The target is a PadR-like family transcriptional regulator from Halobacteria. Its site spans helices, nearby loops and strands, and mixes charged side chains with small hydrophobic patches.

Target sequence: MDDLTGFQRDILYVIAGGDQLNGLAIKAELEDYYETEVHHGRLYPNLDTLGNKGLIEKGEVDRRSNYYALMARGQREIKARQAWEEQYIALSTGESTAEESTDEDEGGDDTKTESTGGELAE

The binder is an antibody Fv, starting from: VH: QVQLVQSGAEVKKPGASVKVSCKASGYIFTFSVMHWVRQAPGQGLEWMGRIIIQTNRKKYAPRLQDRVTMTRDTSTSTVYMELSSLRSEDTAVYYCARIYENEYEYSDYWGQGTTVTVSS VL: DVVMTQSPLSLPVTLGQPASISCKSSQSVVDSEGYTYLNWFQQRPGQSPRRLIYELSNRLSGVPDRFSGSGSGTDFTLKISRVEAEDVGVYYCMQSLRGPYTFGQGTRLEIK

Folding the sequences together gives this model.
Amino acid sequence: MDDLTGFQRDILYVIAGGDQLNGLAIKAELEDYYETEVHHGRLYPNLDTLGNKGLIEKGEVDRRSNYYALMARGQREIKARQAWEEQYIALSTGESTAEESTDEDEGGDDTKTESTGGELAE
Amino acid sequence: QVQLVQSGAEVKKPGASVKVSCKASGYIFTFSVMHWVRQAPGQGLEWMGRIIIQTNRKKYAPRLQDRVTMTRDTSTSTVYMELSSLRSEDTAVYYCARIYENEYEYSDYWGQGTTVTVSS
Amino acid sequence: DVVMTQSPLSLPVTLGQPASISCKSSQSVVDSEGYTYLNWFQQRPGQSPRRLIYELSNRLSGVPDRFSGSGSGTDFTLKISRVEAEDVGVYYCMQSLRGPYTFGQGTRLEIK
Repeated sequence: MDDLTGFQRDILYVIAGGDQLNGLAIKAELEDYYETEVHHGRLYPNLDTLGNKGLIEKGEVDRRSNYYALMARGQREIKARQAWEEQYIALSTGESTAEESTDEDEGGDDTKTESTGGELAE
Repeated sequence: QVQLVQSGAEVKKPGASVKVSCKASGYIFTFSVMHWVRQAPGQGLEWMGRIIIQTNRKKYAPRLQDRVTMTRDTSTSTVYMELSSLRSEDTAVYYCARIYENEYEYSDYWGQGTTVTVSS
Repeated sequence: DVVMTQSPLSLPVTLGQPASISCKSSQSVVDSEGYTYLNWFQQRPGQSPRRLIYELSNRLSGVPDRFSGSGSGTDFTLKISRVEAEDVGVYYCMQSLRGPYTFGQGTRLEIK
């Protein structure tokens, strides 16, 4: 994980949250997060780098369609990174746990947006 | 042979909804992105949004986001676009378009278009 | 939204002569990697649109080499080196960098 660029790490998380994602699906998930286009000329070389590091596998469905999935090493590295990150995330979210208004309760609300890879088609 | 075949023409009254279908064949449906584009009579093209088939994620044009819903059925290889609270200015031809790219190529396919007429 | 402005809106051309269509964007359509998300579409009478050019100057498969795209910054041009009868139709530029994707108003190309 520490030898990856931020972009490569984002790719790895997107793949982890999905089920044998095609490159178009990975691209679109990143574009939704970044709110700008991600060029295939940037994406595919970085997918190759992740594959060469043994973190993901590239499978072929036909000559023009590939899917990407975590390998065992990729799964282990994500779990280790998540455990490390959790030490710091609780401090960040603890600053503003106030409720969003209106009920008899006092305090504010903190709305978290969490990307989990969500609902999958297929 | 890649094909996108859309449902037939519709006539609707203001305030109603319309659901246009786009049936895909000749490629791996789940590894695709489907866009919707409309064209009012005598006017230009307007992008409405797109759906990522594999993940079911959608992005809609802000002008339409309160009224448009895109869905897909992977068992029938069909995408749907539903537009609610129809107005006369929604009278248009509605196109589905599949964008396909891999590392080295672009290849686009368009449906034949579906005429939706909104009149009182 | 990024506004795309085409000129001319009507373009009568003599068969066999060149045609040139201008498109201007209200914002840059170039990403941080230097890719230009400028597309050109053609719509022949009674047909669905089709893309001719992607990323400024790249022709899609099956698009004749008499079509070429160019430009920089916010100013773009589609050229047809020698207009043929089958080129009659409406041409649109479109940006695909920022959502929502936006088209120009269209340029109607007609044979004189």

Numbering runs sequentially along each chain. All structures and outcomes here come from computation, and none is measured.

At the start, the first heavy-chain loop rests against target Val61, the second lies along the helix bearing target Ala25, Glu29 and Asp32, and the third reaches target Lys27 and Tyr44. The light chain gathers around target Glu37 and His39.

The first design changes heavy-chain Phe31 to Tyr, and the prediction is a setback. The ring stays against target Asn22 and Val61 but leaves Ser65 as the binder shifts. The added hydroxyl may fit poorly where a plain ring sits comfortably.

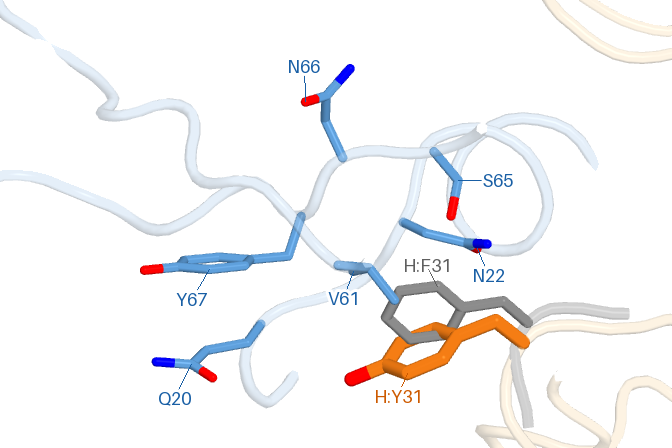
Heavy-chain Phe31 to Tyr, with the old side chain gray, the new one orange and target residues, including Asn22, Val61 and Ser65, blue. Throughout, dashed lines are the polar contacts of just the one model drawn; a bond that most other predictions lack is treated as absent in the text.

Changing heavy-chain Ile28 to Gly and Tyr100 to Asp probably loosens predicted binding. The isoleucine's contact with target Val61 and the tyrosine's with target Arg64 both go, and the smaller replacements hardly reach the target. Lost packing is a plausible cause, though the changes cannot be judged separately.

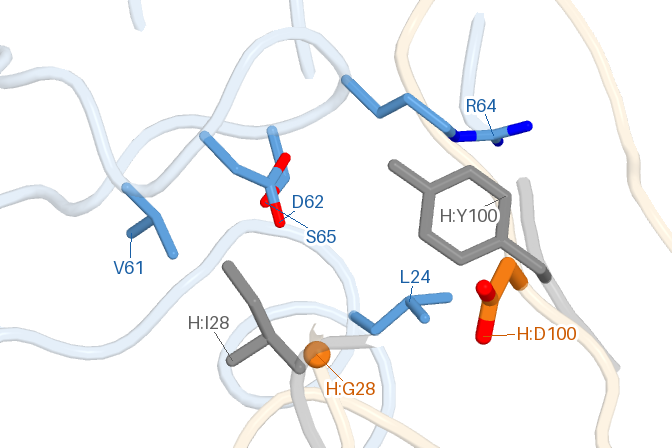
Heavy-chain Ile28 to Gly and Tyr100 to Asp, with target Leu24, Val61, Asp62 and Arg64.

Next come heavy-chain Asn56 to Gly and Arg57 to Thr. Predicted call: binding is about the same. Position 56 makes no lasting contact in either form. At 57, a hydrogen bond replaces the salt bridge to target Glu29, perhaps compensating as the binder shifts. The starting design remains the running best.

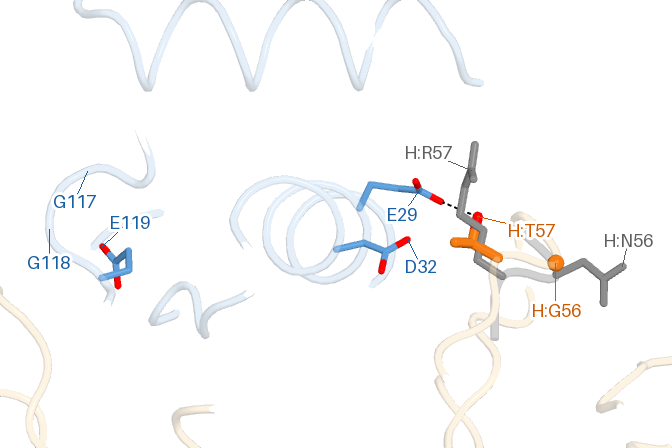
Heavy-chain Asn56 to Gly and Arg57 to Thr, with target Glu29 and Asp32.

With heavy-chain Gln54 to Tyr and Glu103 to Lys, modelled affinity seems far lower than the running best's. Gln54 hydrogen-bonds to the target backbone at Gln20 and Asn22; tyrosine bonds at Asp19 and Gln20 instead and loses target Ala25. Lys103 gives up the contact with target Tyr44, and the binder moves. Either change could be responsible.

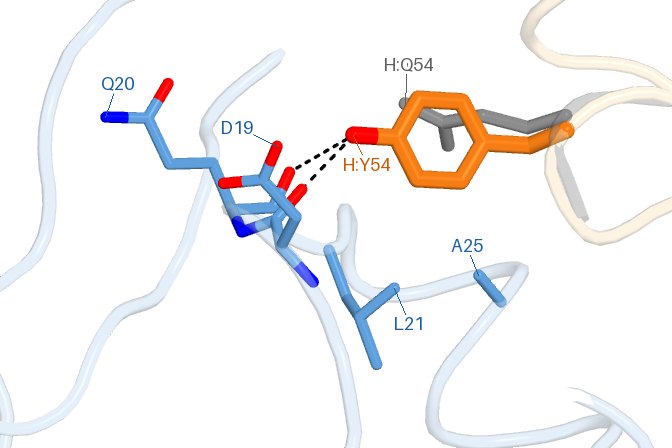
Heavy-chain Gln54 to Tyr, the old binder overlaid on the new pose, with target Asp19, Gln20, Leu21 and Ala25.

Carrying heavy-chain Arg50 to Tyr and Gln54 to Ser, the modelled complex appears far less stable than the running best. Tyrosine cannot replace the salt bridge to target Asp32, and serine seems too short to reach the backbone that glutamine holds. The binder shifts, and losing these polar anchors together plausibly explains the drop.

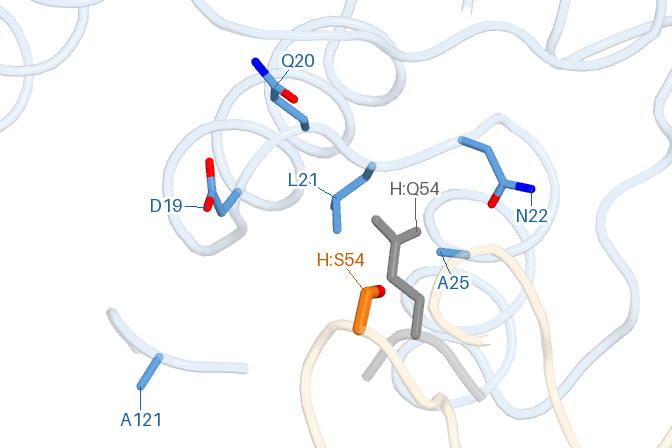
Heavy-chain Gln54 to Ser, with target Gln20, Leu21, Asn22 and Ala25.

The model suggests that heavy-chain Thr30 to Asn with light-chain Tyr35 to Lys leaves affinity lower than before. Position 30 has no persistent contact either way. Lysine still lies against target His39, but a flexible chain may support that ring less well than tyrosine does. The binder also shifts, bringing heavy-chain Glu101 near the like charge of target Glu37.

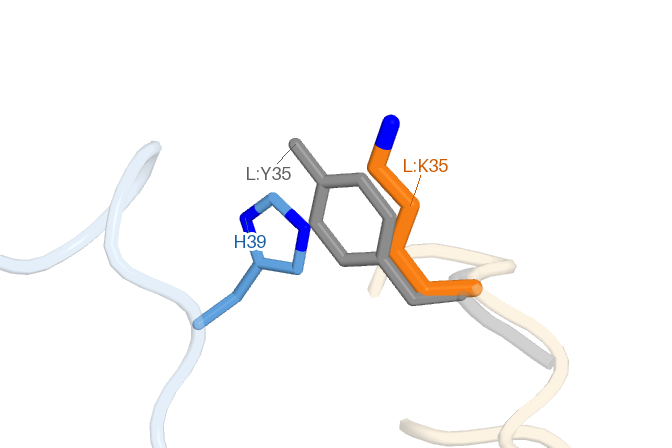
Light-chain Tyr35 to Lys, the old binder overlaid on the new pose, with target His39.

For light-chain Tyr37 to Phe and Gly99 to Arg, the prediction is an improvement. Phenylalanine keeps the ring against target Glu37 and His39. Where glycine makes no stable contact, arginine reaches from the third light-chain loop to form salt bridges with target Glu31 and Glu37. Matching this acidic patch is the likelier source of the gain, although the changes come together. Both enter the running best.

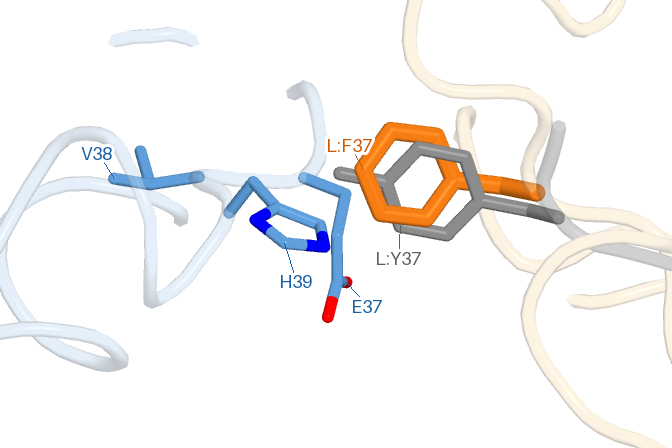
Light-chain Tyr37 to Phe, with target Glu37, Val38 and His39.

On its own, heavy-chain Arg57 to Thr probably leaves predicted binding about as tight. Threonine again touches target Glu29 and trades the salt bridge for a hydrogen bond, so a neutral polar partner seems sufficient here. The change is not kept.

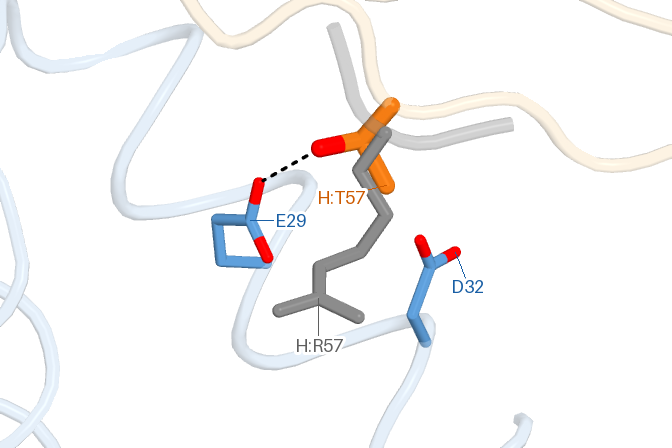
Heavy-chain Arg57 to Thr, with target Glu29 and Asp32.

Now consider heavy-chain Ile28 to Ser and Glu105 to Gln. Predicted call: little effect on binding. Serine loses target Val61, and glutamine loses the salt bridge that Glu105 makes to target Arg64 in the running best. The contacts do not explain why these losses cost so little. Neither change is kept.

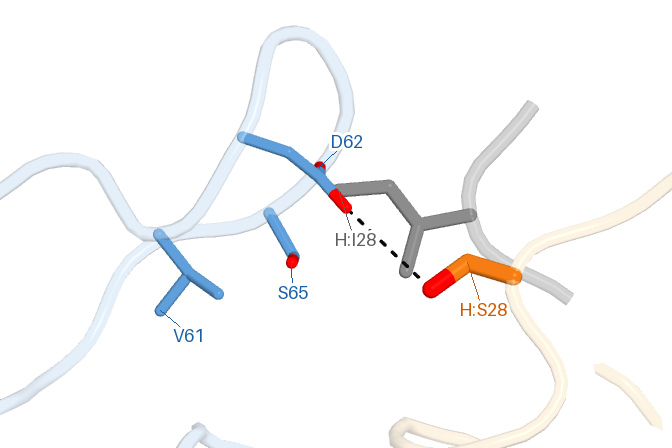
Heavy-chain Ile28 to Ser, with target Val61, Asp62 and Ser65.

With light-chain Phe37 to Trp and Arg98 to Gln, computed affinity seems about the same. The larger ring adds target Val38 to its neighbors, while position 98 stays without a regular partner. Elsewhere, light-chain Arg99 gains a salt bridge to target Asp32, but heavy-chain Ile52 and Thr55 lose target Glu29. Gains and losses may cancel, and the running best stands.

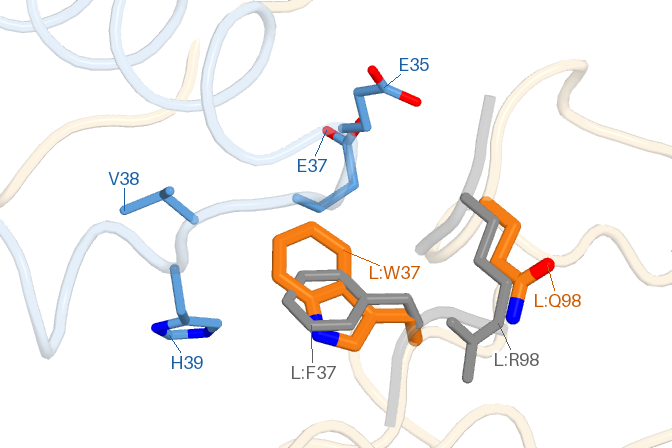
Light-chain Phe37 to Trp and Arg98 to Gln, with target Glu35, Glu37, Val38 and His39.

Carrying heavy-chain Glu101 to Ala and Glu105 to Ala, the modelled complex appears more stable than the running best. Salt bridges to target Lys27 and Arg64 disappear, as does a hydrogen bond to target His40. However, Glu101 also sits close to target Glu37, and alanine removes that repulsion, while heavy-chain Tyr104 gains a hydrogen bond to target Asn66. A salt bridge may not be worth having when its charge also faces a like charge. Both changes are kept, with their separate shares unknown.

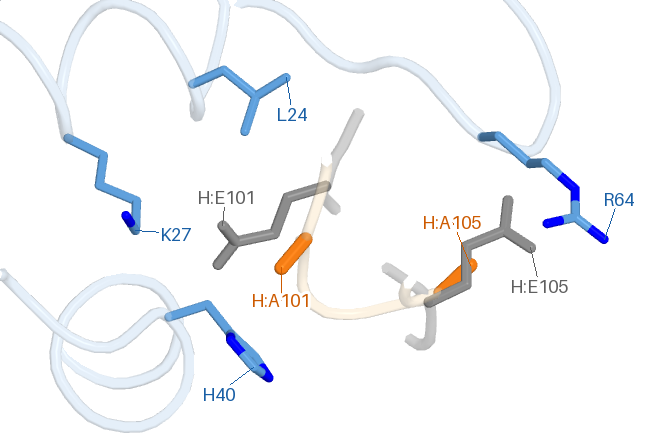
Heavy-chain Glu101 to Ala and Glu105 to Ala, with target Leu24, Lys27, His40 and Arg64.

The model suggests that heavy-chain Arg57 to Thr with Tyr100 to Asp leaves affinity roughly where it was. Threonine makes its familiar hydrogen bond to target Glu29. Tyr100 by now rests on target Leu24, which aspartate only grazes, so that ring seems dispensable in this setting. Neither change goes forward.

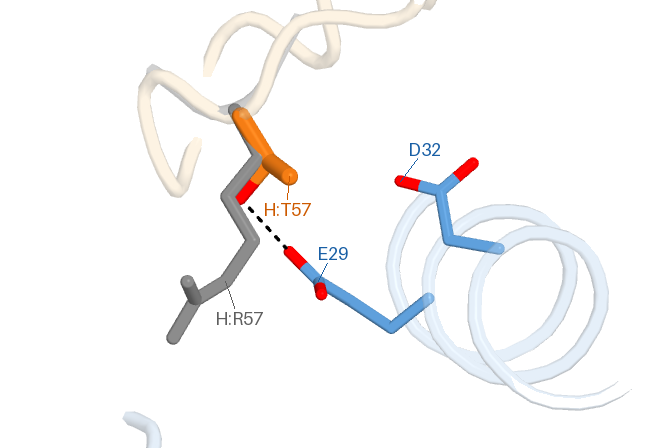
Heavy-chain Arg57 to Thr, with target Glu29 and Asp32.

For heavy-chain Asn102 to Asp, the predicted result is an improvement. Asparagine lies against target Tyr44 and hydrogen-bonds to the backbone of target Arg64, whereas aspartate merely brushes target Leu24. The gain belongs to this single change, but its contacts do not explain it. Asp102 joins the running best.

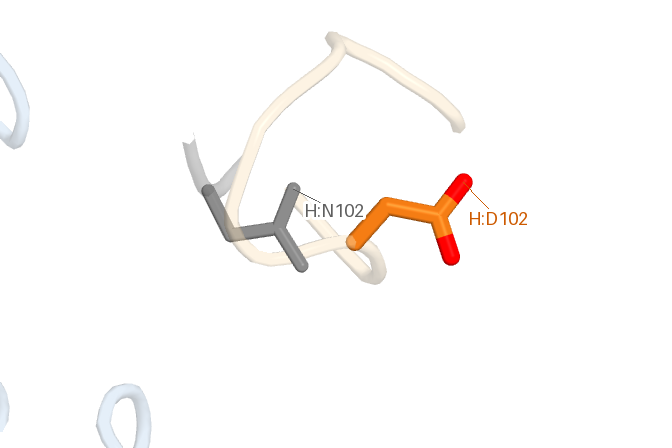
Heavy-chain Asn102 to Asp, the old binder overlaid on the new pose, with no target residue close enough to draw.

Changing heavy-chain Ile52 to Tyr and light-chain Leu97 to Tyr probably leaves predicted binding far weaker. Ile52 fits against target Ala25, Ala28 and Glu29; tyrosine keeps Ala25 but turns toward target Asn22 and Leu24. Heavy-chain Gln54 and Thr55 lose their hydrogen bonds to target Asn22 and Glu29, respectively. Light-chain Tyr97 keeps the backbone hydrogen bond to target Glu37, so excess bulk at 52 is the more likely cause, though it is not isolated.

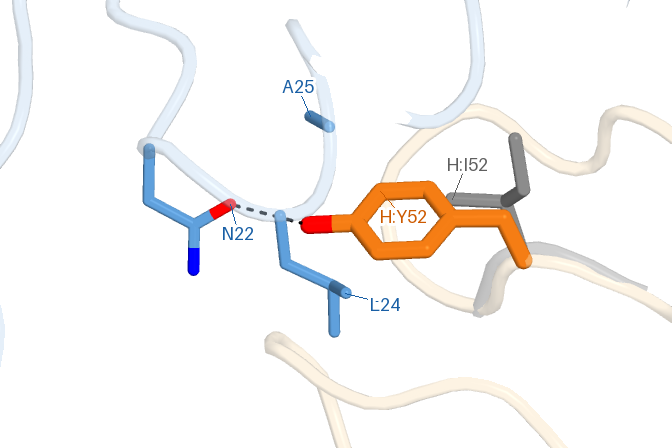
Heavy-chain Ile52 to Tyr, the old binder overlaid on the new pose, with target Asn22, Leu24 and Ala25.

Take heavy-chain Arg57 to Thr with light-chain Arg99 to Gly. Predicted call: binding is greatly reduced. Threonine still holds target Glu29, but glycine forfeits the salt bridges to target Glu31 and Glu37. Since the threonine change is neutral by itself in an earlier design, the evidence points to the loss of Arg99.

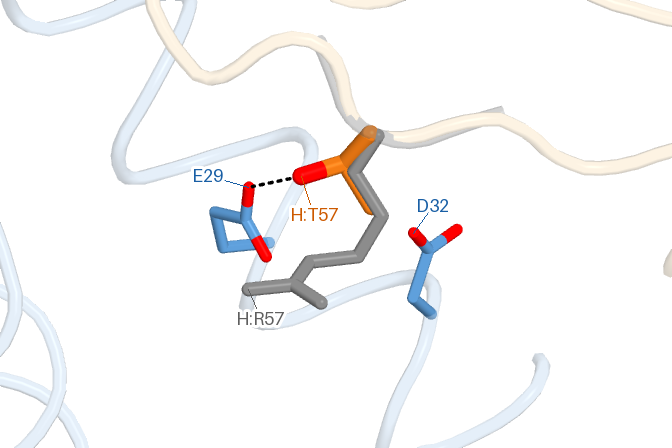
Heavy-chain Arg57 to Thr, with target Glu29 and Asp32.

With heavy-chain Thr55 to Phe and Arg57 to Thr, modelled affinity seems far lower than the running best's. Phenylalanine spreads over target Val14, Leu21, Ala25 and Glu29 but cannot keep Thr55's hydrogen bond to Glu29. Light-chain Glu33 also loses its salt bridge to target Arg42. Thr57 behaves as before, so suspicion falls on Phe55, whose broader contact apparently does not make up for a lost polar fit.

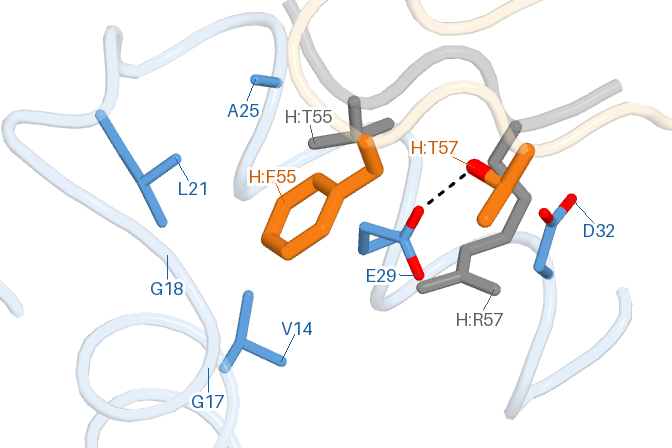
Heavy-chain Thr55 to Phe and Arg57 to Thr, with target Val14, Leu21, Ala25 and Glu29.

The overall best design carries light-chain Tyr37 to Phe and Gly99 to Arg with heavy-chain Glu101 to Ala, Asn102 to Asp and Glu105 to Ala. It is predicted to bind far better than the start, and its interface is modelled with confidence.

Final sequence: VH: QVQLVQSGAEVKKPGASVKVSCKASGYIFTFSVMHWVRQAPGQGLEWMGRIIIQTNRKKYAPRLQDRVTMTRDTSTSTVYMELSSLRSEDTAVYYCARIYADEYAYSDYWGQGTTVTVSS VL: DVVMTQSPLSLPVTLGQPASISCKSSQSVVDSEGYTFLNWFQQRPGQSPRRLIYELSNRLSGVPDRFSGSGSGTDFTLKISRVEAEDVGVYYCMQSLRRPYTFGQGTRLEIK

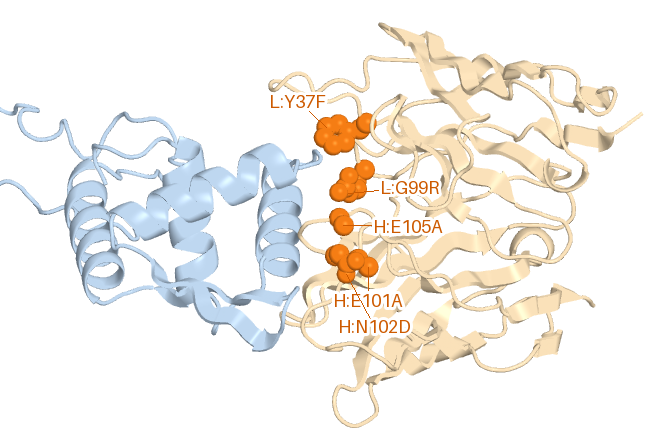
The whole final complex, with the target pale blue, the binder pale orange and side chains that differ from the start as orange spheres.

On the light chain, the predictions favor arginine at 99, facing target Glu31 and Glu37, and aromatic rings at 35 and 37 beside target His39. Position 37 appears to tolerate rings of different sizes.

On the heavy chain, they favor a closely fitted second loop: Arg50 for target Asp32, a compact hydrophobic Ile52 against the helix's alanines, Gln54 for the target backbone, and a small hydrogen-bonding Thr55 for target Glu29. Most of this evidence comes from paired changes. Heavy-chain position 57 accepts arginine or threonine, while 31 prefers phenylalanine to tyrosine. In the third loop, alanines at 101 and 105 with aspartate at 102 fare best, suggesting that the effect of negative charge depends on its placement.

The predictions argue against bulky rings in the second heavy-chain loop, against stripping away its polar anchors, and against placing an acidic side chain near target Glu37.